User: The site on this barstar (barnase inhibitor) domain-containing protein from Actinomycetes mixes tryptophans and other nonpolar residues with histidines and charged groups. How can a 66-residue minibinder cover the oily parts without stranding polar groups away from water?

Target: MASGPDALDRRYGQGVRTDRQGRADQPWQRRWTWNRGILDLWFTGRPTEPNLWARYDRRLRHEWAGVAPAHRQFDVPDQPAGTAFDLDGRFVTDVEGFYCAIGEAINGPGGYFGWNLDALHDRLRGRWGAQAPFRLVWHASAVARQHLVAGYDRHRNAPAVTLDSLLQMFAEHGVEVDLR

Starting binder: NKRIHVLRVLFKQKSGDLSKENAGDPDVLRRLREISRQLAAATTPAEAWEAVRAMEEVEAEVARRR

Reply: Comparing each mutant with the baseline, the best design so far, offers clues. All structures and binding effects here are predictions, not experimental findings.

User: Is the binder mutant R3→I/L7→Y/E56→D expected to have higher affinity for the target?

Reply: The starting binder has no reliable placement, so its contacts are unknown. A decrease is expected. This mutant cannot be placed either, leaving the cause unclear.

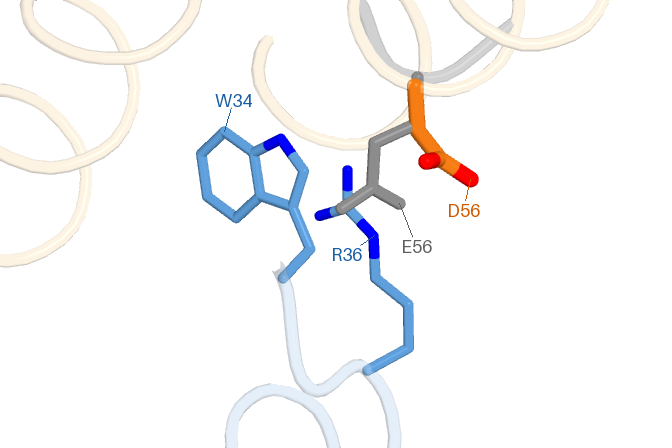
Binder edit E56→D near target W34 and R36, with the old binder laid onto the new pose (old side chain gray, new orange, target residues blue). Throughout, dashed lines are the polar contacts of just the one model drawn; a bond that most other predictions lack is treated as absent in the text.

User: Is binding gained or reduced with N1→D/D17→E/E56→L, again with no known contacts to start from?

Reply: A gain is predicted, and this becomes the baseline. In binder helix 1, E17 hydrogen-bonds to target H62 and lies against target W115. In helix 3, L56 meets target W28 and R31, while binder D1 finds no lasting partner. Glutamate's longer reach and leucine's nonpolar surface may both help, but neither is tested alone.

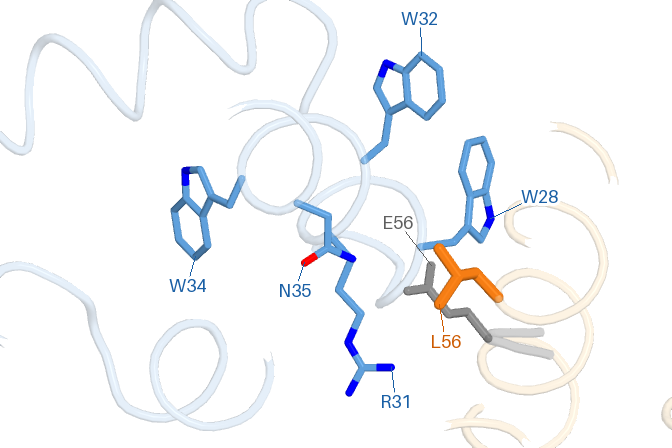
E56→L with target W28, R31, W32 and W34.

User: Binder K2 grazes target F43, and binder Q13 hydrogen-bonds to the backbone of target G66 and rests against W115. Is binding worse or better with K2→Y/Q13→L/L56→Q, which also replaces the leucine beside target W28 and R31?

Reply: Far worse, by prediction, with no dependable pose. Leucine cannot form glutamine's side-chain hydrogen bond, and position 56 turns polar; either could contribute.

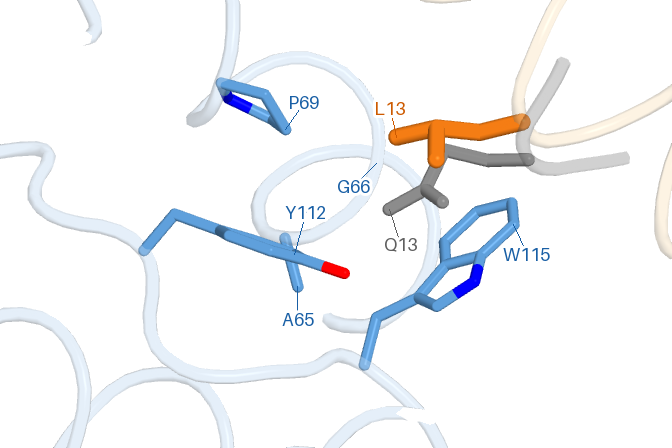
Q13→L with target G66, P69 and W115.

User: Should Q13→H/E17→D/L56→E be considered a downgrade? It changes the residues touching target G66, H62 and W28, respectively.

Reply: Yes, a predicted downgrade, and the placement becomes uncertain. Binder positions 17 and 56 return to their starting residues, plausibly undoing the earlier gain, so histidine's own effect is unknown.

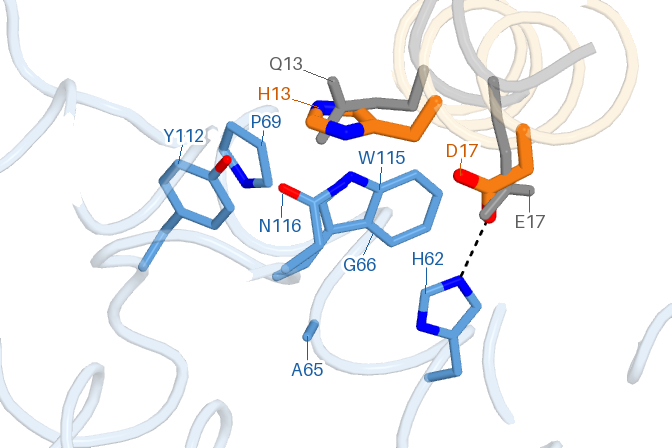
Q13→H/E17→D with target H62, G66 and W115.

User: W49, in binder helix 3, lies against target W32 and L39. Is W49→E expected to increase affinity?

Reply: Yes, a large increase is expected, and the edit joins the baseline. E49 keeps the contact with target W32 and adds a salt bridge to target R36. The binder shifts, bringing its K14 against target E63 and its R53 against target W28. Pairing with the arginine's positive charge probably suits this spot better than a bulky ring does.

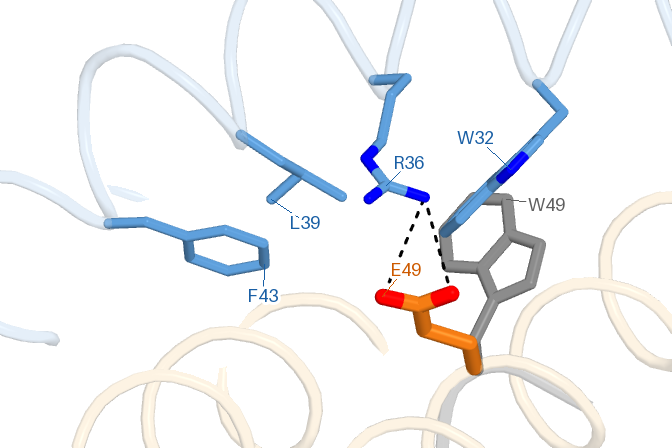
W49→E with target W32, R36 and L39.

User: V9, in binder helix 1, touches target V67, P69 and A70. Is binding gained or reduced with V9→T?

Reply: Neither; predicted binding is about the same, and the baseline keeps valine. Threonine, similarly sized and branched, touches the same residues, which may explain the tolerance. Binder V6 gains contact with target W42, and binder L7 with target L39, without evident benefit.

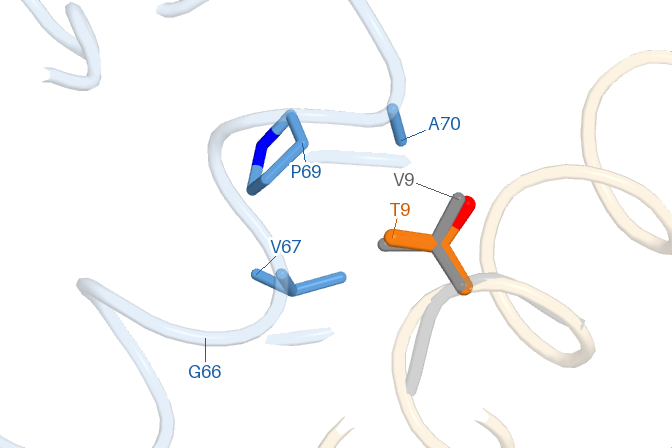
V9→T with target V67, P69 and A70.

User: Is binding worse or better with Q13→L/E49→L/R53→D?

Reply: In the baseline, these residues supply the hydrogen bond to target G66, the salt bridge to target R36 and a contact with target W28. Predicted binding is far worse, and no clear pose emerges. Leucine can make neither polar interaction, a likely cost, though the aspartate may also matter.

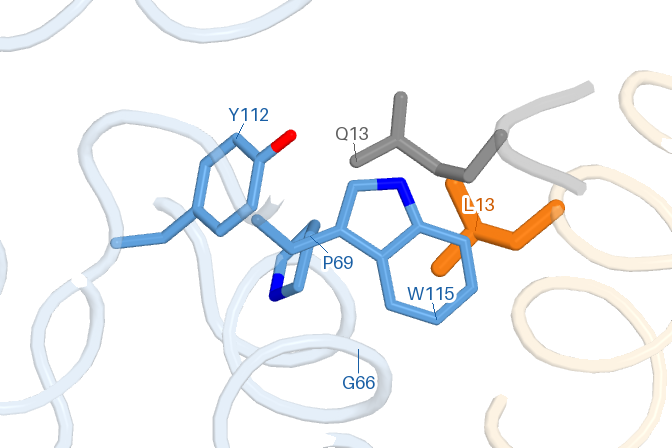
Q13→L with target G66, Y112 and W115.

User: E57, in binder helix 3, leans on target W28. Does E57→M count as a downgrade?

Reply: Yes, it is modelled as one. Methionine holds no steady contact with the target, suggesting that a nonpolar side chain gains nothing merely by being near a tryptophan.

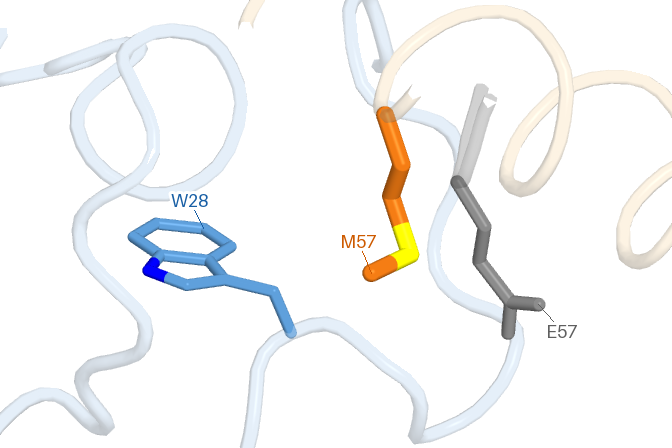
E57→M with target W28.

User: Should we expect higher affinity from R3→A/V9→R/Q13→F?

Reply: Binder R3 touches target F43, V9 covers the patch around target P69, and Q13 bonds to target G66. A large decrease is expected on replacing them, with no trustworthy pose. Arginine may be too large and charged for that small nonpolar patch, and phenylalanine gives up the hydrogen bond.

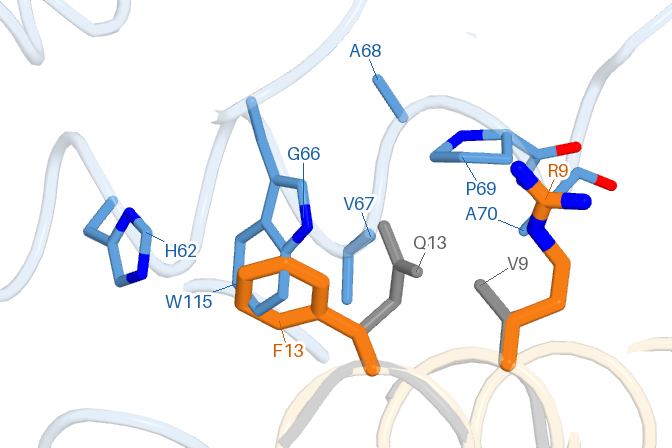
V9→R/Q13→F laid onto the earlier design's pose, with target G66, P69, A70 and W115.

User: Binder L10, E49 and R53 engage target L39, the W32 and R36 pair, and W28, respectively. Is binding gained or reduced with L10→A/E49→W/R53→E?

Reply: Greatly reduced, in the prediction. The pose shifts: binder W49 meets target W32 without a salt bridge, while A10 and E53 only brush target V67 and R30, respectively. Binder V52 and L56 lose target W32, and binder K14 loses its packing against target E63. The missing charge pair and smaller side chain at 10 probably both contribute.

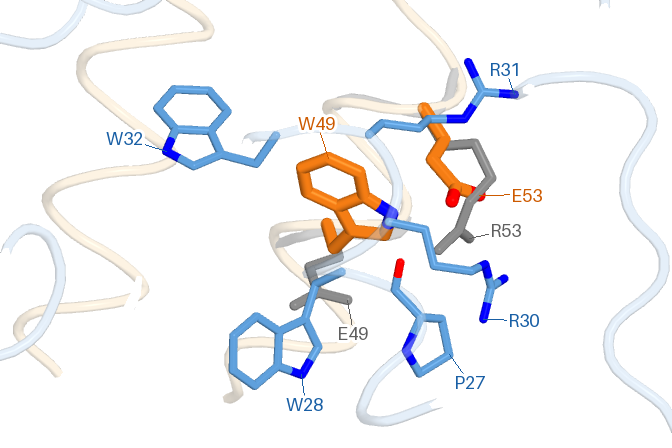
E49→W/R53→E with target W28, R30 and W32, the old binder laid onto the new pose.

User: Does L10→M/E17→Y/E49→D make binding worse or better?

Reply: The old residues contact target L39, hydrogen-bond to target H62 and pair with target R36, respectively. Computed binding is far worse, and the binder has no settled position. Aspartate keeps the charge but may fall short of the arginine, and tyrosine may fit poorly beside the histidine; the effects cannot be separated.

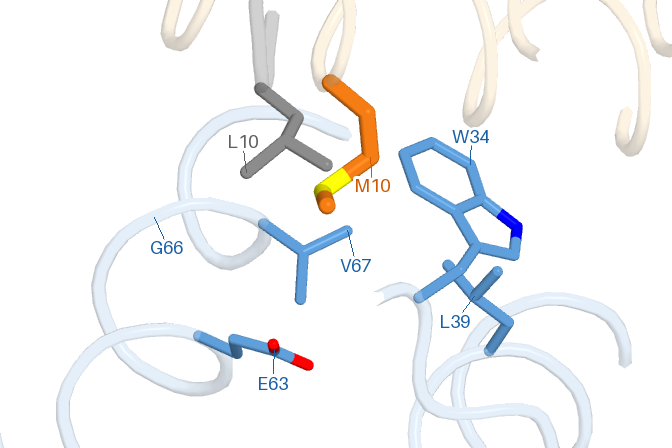
L10→M with target W34, L39 and V67.

User: Is L10→A/Q13→L/E49→W a downgrade? Those positions now engage target L39, G66 and R36.

Reply: Yes, a large predicted downgrade, without a reliable pose. Shrinking a nonpolar side chain while removing the hydrogen bond and salt bridge probably leaves too little to orient the binder.

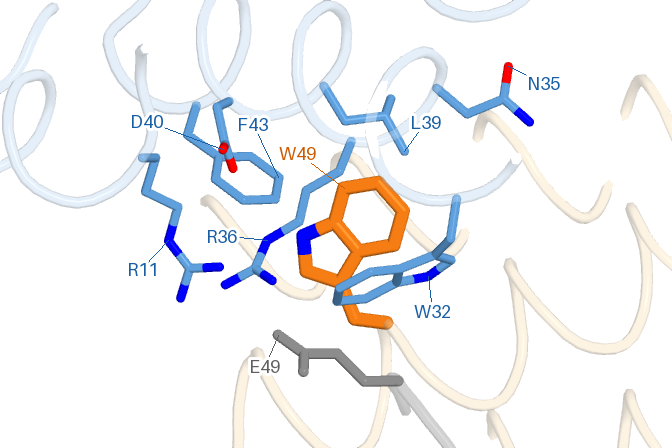
E49→W with target W32, R36, L39 and F43.

User: Is K2→E/E57→W/R66→T expected to raise affinity?

Reply: Binder K2 skims target W42 through G45 and H71, E57 rests on target W28, and the terminal R66 just reaches target N157. A large decrease is expected from the edits. The mutant cannot be placed with confidence, and those mostly light contacts do not explain so large a loss.

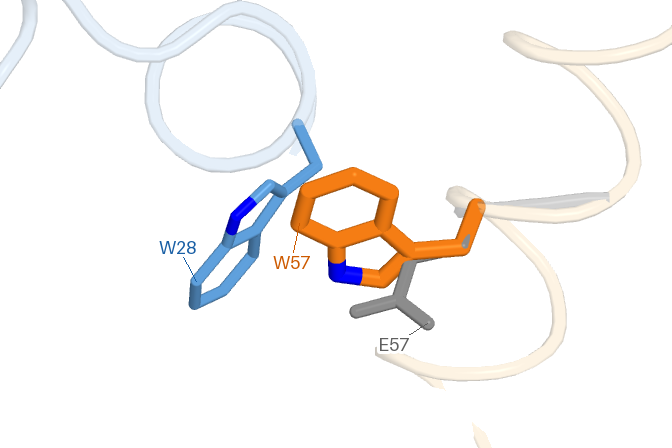
E57→W laid onto the earlier design's pose, with target W28.

User: Binder V9 sits against target V67, P69 and A70, binder R53 touches target W28, and binder M55 has no steady partner. Is binding gained or reduced with V9→T/R53→M/M55→F?

Reply: A large gain is predicted, and all three edits enter the baseline. T9 keeps valine's contacts, M53 spans target W28, Q29 and W32, and F55 reaches target W34. Binder K2, V6 and L7 gain contacts with target F43, W42 and W34, respectively, while binder L10 leaves target L39 and binder K14 loses its salt bridge to target E63. Since V9→T alone changes little, the gain probably comes from covering the tryptophans with methionine, phenylalanine or both.

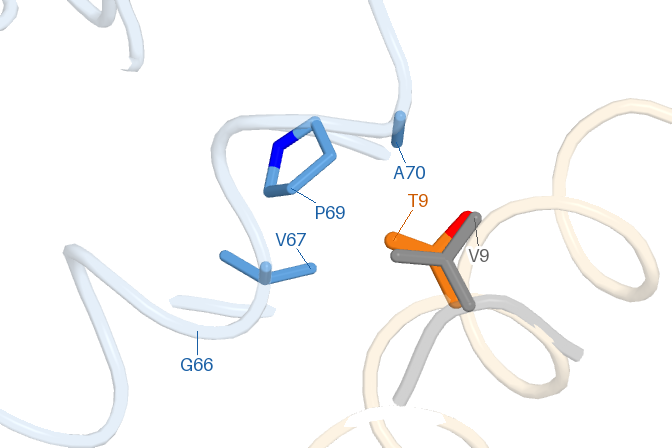
V9→T with target G66, V67, P69 and A70.

User: Is binding worse or better with R3→L/L56→M/E57→K?

Reply: Binder R3 lies on target F43, L56 now covers target W32 and W34, and E57 only grazes target W28. Modelled binding is far worse with the edits. The binder sits differently: L3 has no stable contact, M56 meets target I38, W42 and V67, and K57 forms a salt bridge with target E63. These contacts apparently cannot replace the earlier arrangement.

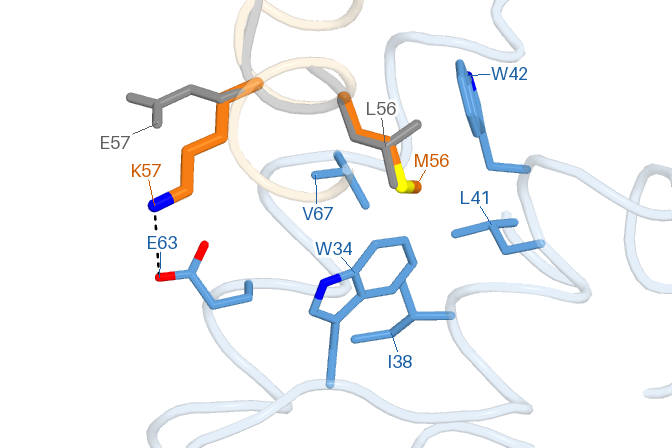
L56→M/E57→K with target I38, W42, E63 and V67, the old binder laid onto the new pose.

User: Binder L10 now nestles against target W34, G66 and V67, while E17 and E49 still pair with target H62 and R36. Should L10→R/E17→D/E49→M be considered a downgrade?

Reply: Yes, a large downgrade is predicted, with no convincing pose. Plausibly, arginine puts charge into a nonpolar spot, aspartate shortens the reach to the histidine, and methionine forfeits the salt bridge.

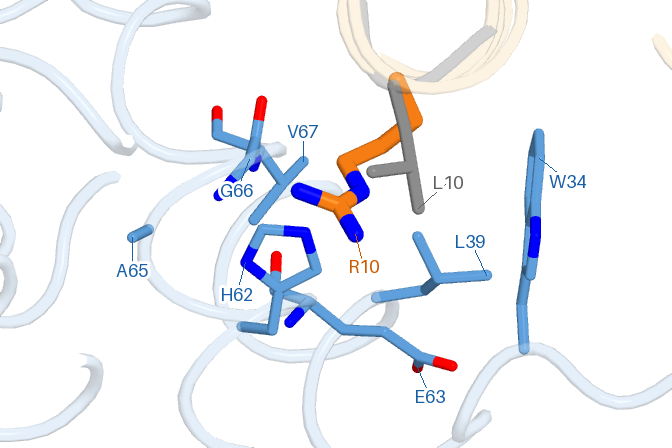
L10→R laid onto the earlier design's pose, with target W34, G66 and V67.

User: Which design is best overall?

Reply: The one carrying N1→D/V9→T/D17→E/W49→E/R53→M/M55→F/E56→L. It is predicted to bind far better than the start, with a confidently modelled interface.

Its sequence: DKRIHVLRTLFKQKSGELSKENAGDPDVLRRLREISRQLAAATTPAEAEEAVMAFLEVEAEVARRR

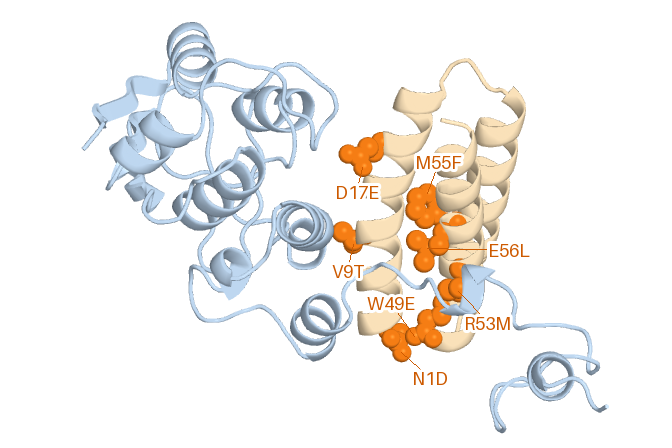
The whole final complex, with the target pale blue, the binder pale orange and side chains that differ from the start as orange spheres.

User: What does this target want from a binder?

Reply: The predictions favor nonpolar cover for target W28, W32 and W34, supplied by binder V52, M53, F55 and L56 in helix 3 and L7 and L10 in helix 1. Binder K2, R3 and V6 gather around target F43, and a compact valine or threonine at binder position 9 suits target V67, P69 and A70.

They also favor polar side chains with enough reach: binder E49 for target R36, Q13 for the backbone of target G66, and E17 for target H62. Of these, only E49 is supported by an isolated edit. Binder H5 bonds to the backbone of target A70 and binder K20 pairs with target D118, though neither is varied.

The predictions disfavor tryptophan at binder position 49 and methionine at 57. More tentatively, since these edits come in groups, they argue against replacing binder Q13, shortening E17 or E49 to aspartate, putting arginine at 9 or 10, and making 56 polar.